The starting design was an antibody Fv, modelled with loops from its heavy chain (HC) and light chain (LC) resting against helices and connecting loops of the target, a helix-turn-helix transcriptional regulator from Enterobacterales.

Target sequence: MIGLRIKEERERLSLTQQGLADAIGVAKRTFIDWEKDRTSPTAVQLSALSEIGVDVLYVVTGMRSQPVVAPYESQEKKELMDAFDDMSPEQRRAILEVGKVLTQPKPSKFAS

Starting design: VH: DVQLQESGPSLVKPSQTLSLTCSVTGDIINYQLWSWIRKFPGNRLEYMGFVFPGDRAFYNPSLKSRISITRDTSKNQYYLDLNSVTTEDTATYYCANLALEYWGQGTLVTVSA VL: DIVLTQSPATLSVTPGNSVSLSCRASQSVENYLHWYQQKSHESPRLLIKYASRLESGIPSRFSGSGSGTDFTLSINSVETEDFGMYFCQQHEGLLYTFGGGTKLEIK

Structure prediction before any mutation:
Amino acid sequence: MIGLRIKEERERLSLTQQGLADAIGVAKRTFIDWEKDRTSPTAVQLSALSEIGVDVLYVVTGMRSQPVVAPYESQEKKELMDAFDDMSPEQRRAILEVGKVLTQPKPSKFAS
Amino acid sequence: DVQLQESGPSLVKPSQTLSLTCSVTGDIINYQLWSWIRKFPGNRLEYMGFVFPGDRAFYNPSLKSRISITRDTSKNQYYLDLNSVTTEDTATYYCANLALEYWGQGTLVTVSA
Amino acid sequence: DIVLTQSPATLSVTPGNSVSLSCRASQSVENYLHWYQQKSHESPRLLIKYASRLESGIPSRFSGSGSGTDFTLSINSVETEDFGMYFCQQHEGLLYTFGGGTKLEIK
Repeated sequence: MIGLRIKEERERLSLTQQGLADAIGVAKRTFIDWEKDRTSPTAVQLSALSEIGVDVLYVVTGMRSQPVVAPYESQEKKELMDAFDDMSPEQRRAILEVGKVLTQPKPSKFAS
Repeated sequence: DVQLQESGPSLVKPSQTLSLTCSVTGDIINYQLWSWIRKFPGNRLEYMGFVFPGDRAFYNPSLKSRISITRDTSKNQYYLDLNSVTTEDTATYYCANLALEYWGQGTLVTVSA
Repeated sequence: DIVLTQSPATLSVTPGNSVSLSCRASQSVENYLHWYQQKSHESPRLLIKYASRLESGIPSRFSGSGSGTDFTLSINSVETEDFGMYFCQQHEGLLYTFGGGTKLEIK
């Protein structure tokens, strides 16, 4: 359960049991015992695992953390933001009015 | 697909800092870790190190006082700084993922006066 | 440091013959030993992972065996595109190390 998810995360990071144990300062045997569910990491040890890239929410709960990398910042959004930053105040306002019209639940005409 | 490209100067003078950039493109790869490797004349390969997501790095002990590996995740770029270079640092420098499955093309850096 | 010693340093072979390349580790690396091919002016190419697991896209004439400290890369019926350098690499801990390589050349 928890041990299997620790193993999955270690393998995702391409680390060996020895390598990960060394990275967080525990004995290899201690780490092996975690993967076999004989023991579990303490909160401090989970914090150390998180610092090297282990998804500790996933390890503990089975639910993946929401990515910090902005997967919701699409290329389209970035292009729009860059264009917006280059606009005059009047152009920015016009674009915002278009956005209101396109996202309203009922029809309205463009207004400036 | 993942693509890696090393960039930086091809000639560095002794005692200066060698600075290289690895640019990573392709699918979302923010969970992979990236490392630097160099190949000396005579075909000897040396693993240099990598950086963890929390900005802690692992360095080959032979380089520890001279090496810095950093990253900018917003640009998908990884950086190598090697201080106080000598002619013995002349090598082809590669970036690669930690599993060493994806390699850049390599960039030859010559250290000479 | 875990030292990987490759032998022979150079291996001359006529195409069609089979060869074996040796890699010995100074201490056990379990199965965390990998094999790479590097041709002139190219980046290293992963052939074998974890001593014996053939990488996708690599011809089946390549195979790997061994565990612990003694490892072998075998090439059955060498083809002309197989000539080049071969390296073993280990990652049992955080410090990765490479063997000195075996040059495979036409006899």

With residues numbered sequentially along each chain, HC Tyr31 lay against target Arg12, HC Leu98 against Leu15, and the second HC loop against Ala23, Ile52 and Gly53. The LC covered the target from Thr16 to Ala23, and LC Glu30 and Glu92 formed salt bridges with target Lys28. All structures and effects on binding were computational predictions, not measurements.

## Design 1

HC P53H+R56Y was expected to hurt binding greatly, leaving the start as the incumbent, or best design so far. HC Pro53 had rested on target Ile52 and Gly53, and HC Arg56 had hydrogen-bonded to the target's Ala23 backbone. The variant could not be placed reliably, so the cause stayed unclear.

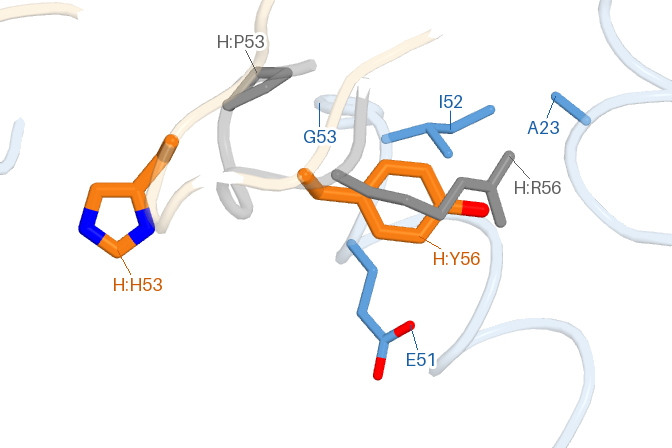
HC P53H+R56Y is overlaid on the earlier pose near target Ala23, Ile52 and Gly53, with old side chains gray, new ones orange and target residues blue. Only one of the repeated predictions is pictured each time, with dashes for its possible hydrogen bonds; only those that persist from model to model count as bonds in the text.

## Design 2

LC Y96Q was expected to help and gave a new incumbent. The tyrosine had only grazed target Ser14, and the glutamine made no lasting contact. The binder shifted, bringing HC Phe52 onto target Leu15 and HC Pro53 onto Leu13, while LC His91 eased off Thr16. Removing the bulky ring may have let the HC settle better.

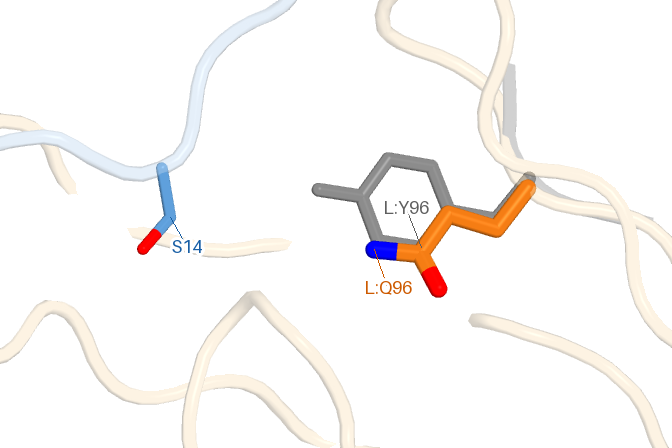
LC Y96Q is shown with target Ser14.

## Design 3

HC G54T+D55G with LC E55Q was expected to make little difference and was dropped. Where glycine had brushed the surface, HC Thr54 hydrogen-bonded to the target's Glu51 backbone and leaned on Glu51 and Ile52. The other two positions lacked steady contacts throughout. As the pose moved, HC Phe52 and Arg56 lost packing against target Ala23, perhaps offsetting the gain.

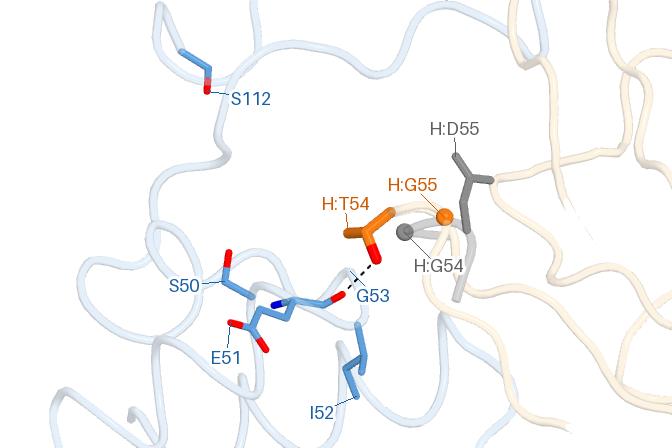
HC G54T+D55G is shown near target Ser50 through Gly53.

## Design 4

Expected to help, HC G54T+A99N was carried forward. HC Thr54 again bonded to the target's Glu51 backbone, and a shift traded packing at target Leu15 and Ala23 for contact between HC Arg56 and Ile52. HC Asn99, like the alanine, only skimmed target Ser14. Neither substitution was tested alone, and the contacts did not clearly explain the advantage over design 3.

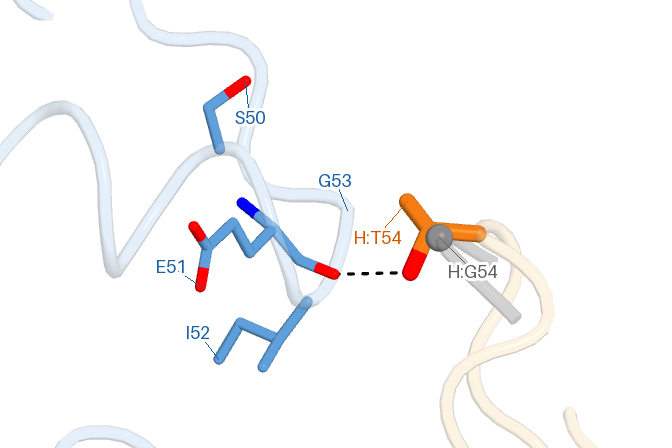
HC G54T appears beside target Ser50 through Gly53.

## Design 5

HC L33Q+R56K with LC H91N was expected to help, and all three entered the incumbent. HC Gln33 kept leucine's contact with target Leu13 and added a hydrogen bond to its backbone, something an amide side chain can offer and a hydrocarbon cannot. HC Lys56 exchanged arginine's bond to target Ala23 for a salt bridge with Glu51, while LC position 91 stayed marginal.

Elsewhere, HC Phe52 regained target Ala23, HC Asn99 bonded to the Ser14 backbone, and the LC Leu94 backbone bonded to Asp22. This wider polar network plausibly contributed, though no single substitution could be credited.

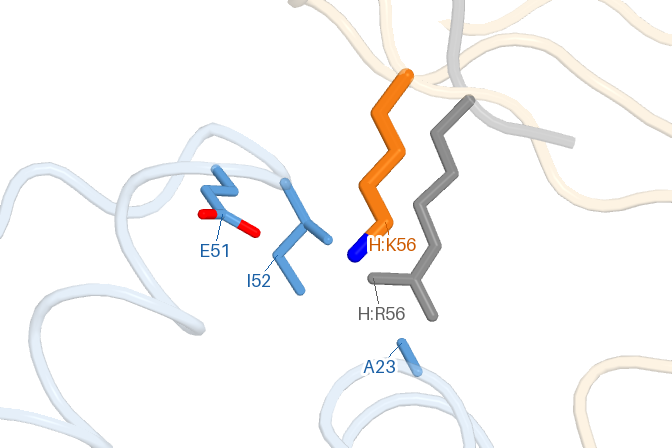
HC R56K is shown with target Ala23, Glu51 and Ile52.

## Design 6

HC P53R was expected to hurt and was rejected. Arginine preserved proline's contact with target Leu13 and bonded to the Arg12 backbone, but brought its positive charge near that of Arg12. Repulsion, or the loss of proline's rigidity, may have outweighed the new bond.

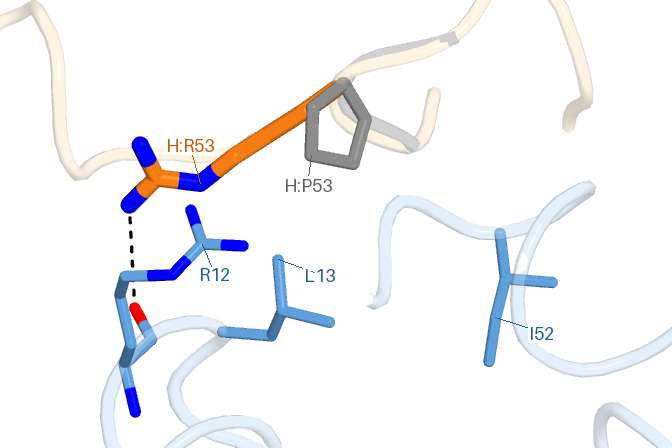
HC P53R is drawn with target Arg12, Leu13 and Ile52.

## Design 7

Combining HC Q32Y+F52R with LC E92Y was expected to hurt severely, so the incumbent stood. No trustworthy pose emerged. HC Gln32 had been peripheral, but the design also removed an aromatic ring from target Ala23 and Ile52 and an acidic partner from Lys28, either of which could have been costly.

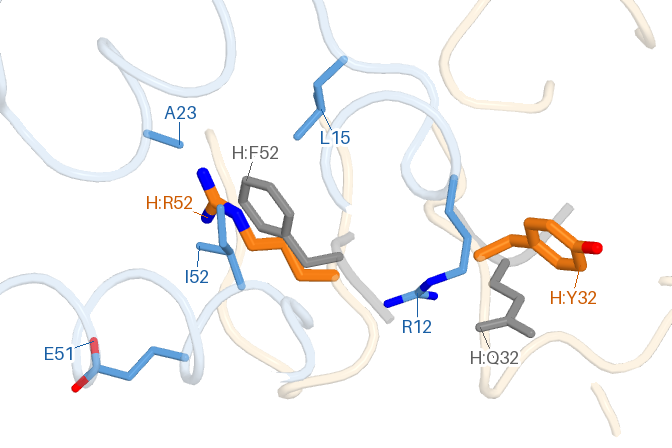
HC Q32Y+F52R is overlaid on the earlier pose near target Arg12, Ala23 and Ile52.

## Design 8

HC Q33Y+K56R, expected to hurt badly, was discarded. HC Tyr33 still touched target Leu13 but bonded to the backbone of Ile52 instead. HC Arg56 kept the salt bridge to target Glu51, yet both it and HC Thr54 left Ile52, and LC Leu94 lost its bond to Asp22. The larger side chains may have disturbed the surrounding fit.

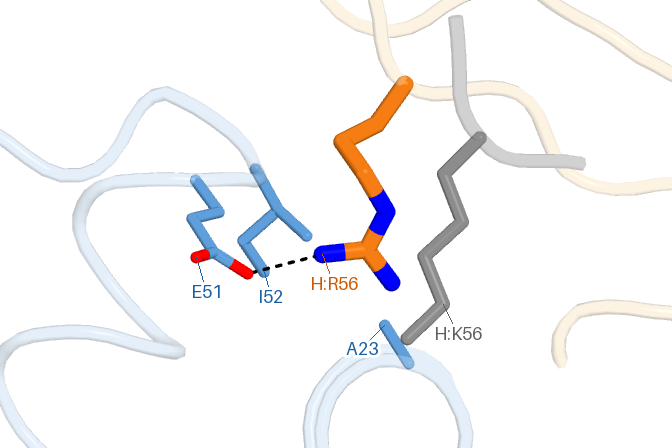
HC K56R appears with target Ala23, Glu51 and Ile52.

## Design 9

LC Y32W+L94I was expected neither to help nor to hurt and was not kept. LC Trp32 covered target Thr16 as tyrosine had. LC Ile94 retained the packing on target Gly19, Asp22 and Ala23, along with the backbone bond. These conservative swaps seemed tolerated, although HC Lys56 slipped off target Ile52.

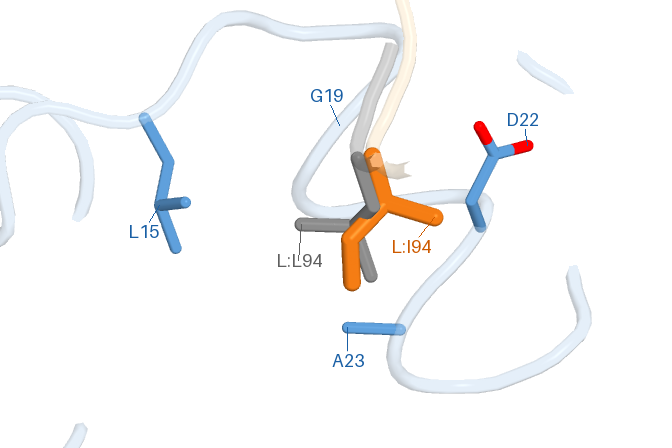
LC L94I is shown with target Leu15, Gly19, Asp22 and Ala23.

## Design 10

The single substitution HC L98F was expected to hurt and was set aside. Leucine had lain against target Ser14, and phenylalanine reached Leu15 too, but HC Asn99 lost its bond to the Ser14 backbone. Extra hydrophobic contact apparently did not repay the loss of a neighbor's hydrogen bond.

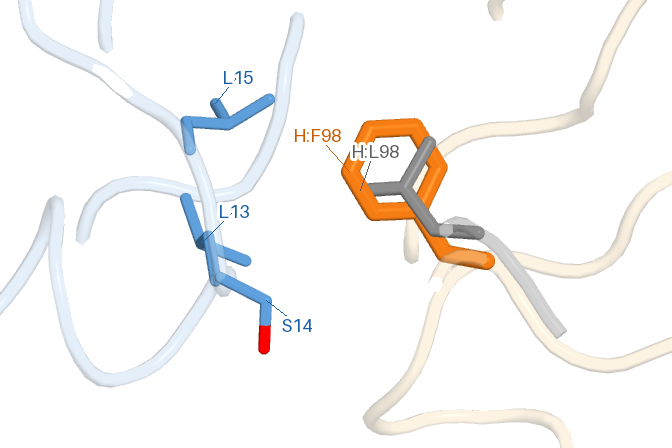
HC L98F is drawn beside target Leu13, Ser14 and Leu15.

## Design 11

HC P53T with LC N91V was expected to hurt, and the incumbent remained. Like their predecessors, HC Thr53 met target Leu13 and LC Val91 grazed Thr16. The bond from HC Asn99 to target Ser14 vanished again, suggesting an indirect cost.

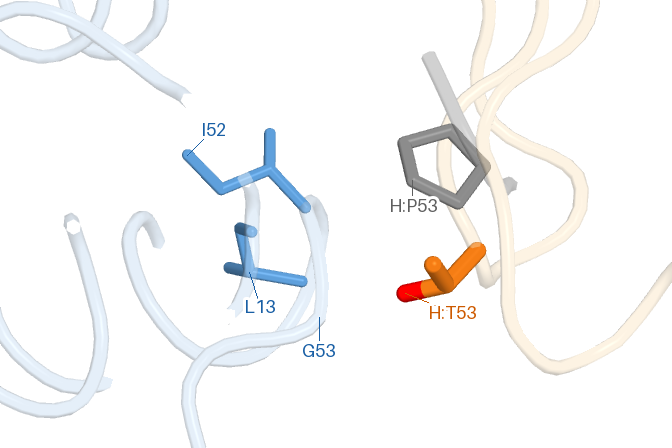
HC P53T is shown with target Leu13, Ile52 and Gly53.

## Design 12

Together, HC Q33S+L98F were expected to hurt and were dropped. Serine, probably too short, lost both the packing and the hydrogen bond at target Leu13. HC Phe98 again reached target Leu15, and HC Asn99 again lost its bond to Ser14.

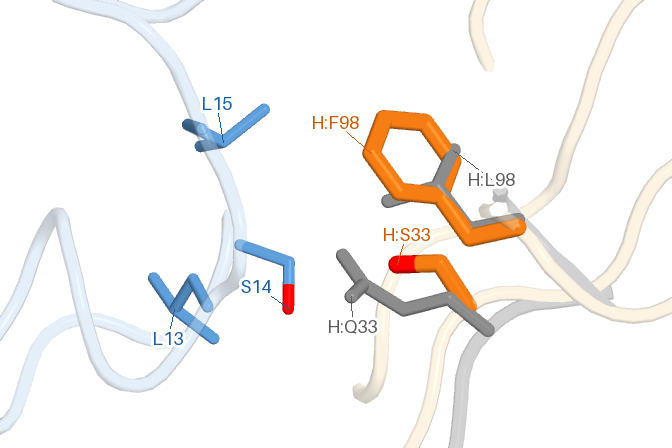
HC Q33S+L98F appears near target Leu13 through Leu15, with the old binder overlaid on the new pose.

## Design 13

HC Q33I+F52K+K56S was expected to hurt greatly and was rejected. It removed the amide at target Leu13, the ring at Ala23 and Ile52, and the charge paired with Glu51. Without a dependable pose, the damage could not be apportioned.

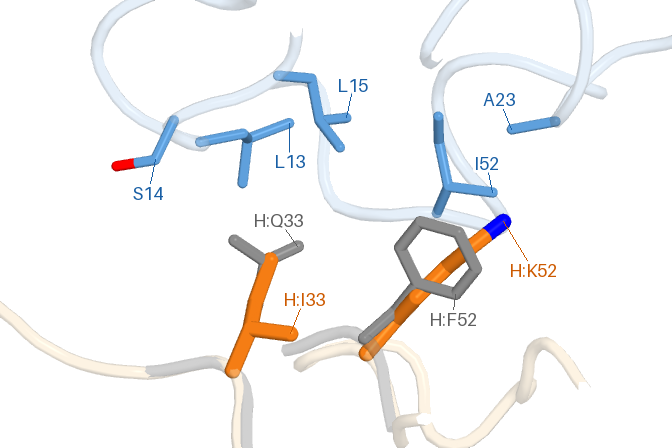
HC Q33I+F52K is overlaid on the earlier pose near target Leu13, Ala23 and Ile52.

## Design 14

HC F50Y with LC E92M+L94Y was expected to hurt severely, leaving the incumbent in place. HC Phe50 had made no steady contact. Methionine could not replace the salt bridge to target Lys28, and tyrosine may have crowded the helix around Gly19, but the pose was too uncertain to tell.

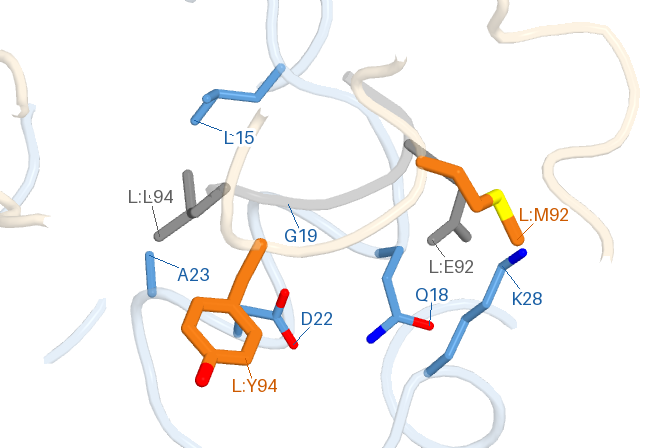
LC E92M+L94Y is overlaid on the earlier pose near target Gln18, Gly19, Asp22 and Lys28.

## Design 15

Pairing HC T54Y with LC E92Q was expected to hurt, and neither was kept. HC Tyr54 lay on target Gly53, abandoning threonine's contacts with Glu51 and Ile52. LC Gln92 kept its backbone bond to target Thr16 but lost Gln18 and the Lys28 salt bridge. The pose shifted and bonds to target Ser14 and Asp22 broke, losses that new packing on Leu15 and Gly53 seemingly could not offset.

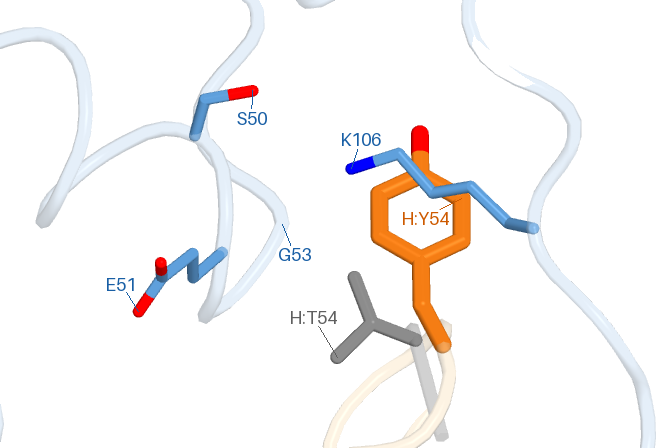
HC T54Y appears near target Ser50, Glu51 and Gly53, with the old binder overlaid on the new pose.

## Design 16

HC N30R was expected to leave binding about the same and was not adopted. Neither residue engaged the target steadily, which probably explained the result.

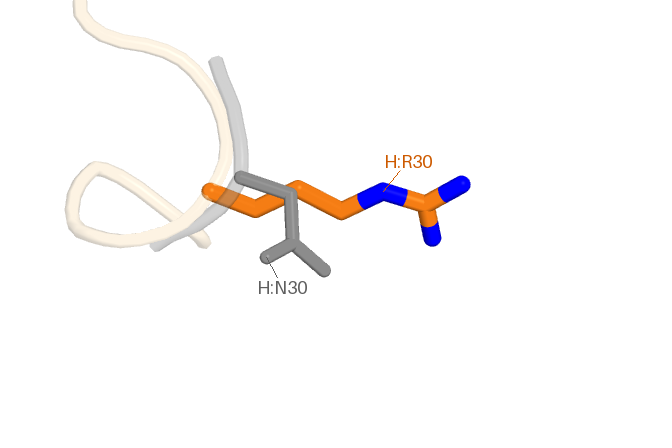
HC N30R is shown with no target residue close enough to draw.

## What the predictions favored

Design 5 was the best overall, carrying HC L33Q+G54T+R56K+A99N and LC H91N+Y96Q. Together these were expected to help greatly relative to the start, and the interface was modelled with confidence.

Final design: VH: DVQLQESGPSLVKPSQTLSLTCSVTGDIINYQQWSWIRKFPGNRLEYMGFVFPTDKAFYNPSLKSRISITRDTSKNQYYLDLNSVTTEDTATYYCANLNLEYWGQGTLVTVSA VL: DIVLTQSPATLSVTPGNSVSLSCRASQSVENYLHWYQQKSHESPRLLIKYASRLESGIPSRFSGSGSGTDFTLSINSVETEDFGMYFCQQNEGLLQTFGGGTKLEIK

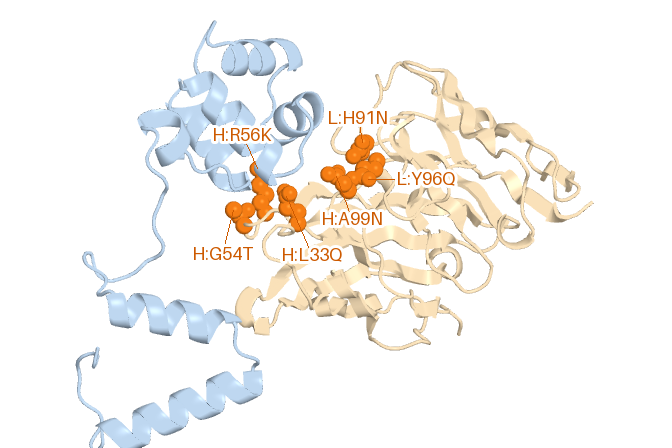
The final complex shows the target in pale blue, the binder in pale orange and the substituted side chains as orange spheres.

The predictions favored modestly sized polar side chains that reached the target's backbone: HC Gln33 at Leu13, HC Asn99 at Ser14 and HC Thr54 at Glu51. Complementary charges accompanied them, with HC Lys56 facing target Glu51, and LC Glu30 and Glu92 facing Lys28. Nonpolar packing came from HC Phe52, Pro53 and Leu98, an aromatic ring at LC 32 and a branched aliphatic residue at LC 94.

They disfavored arginine at HC 53, beside target Arg12, and phenylalanine at HC 98. Designs that replaced HC Gln33, HC Phe52 or LC Glu92 also fared poorly, though always alongside other substitutions. Overall, the predictions favored preserving the hydrogen bonds and charge pairs over adding bulk.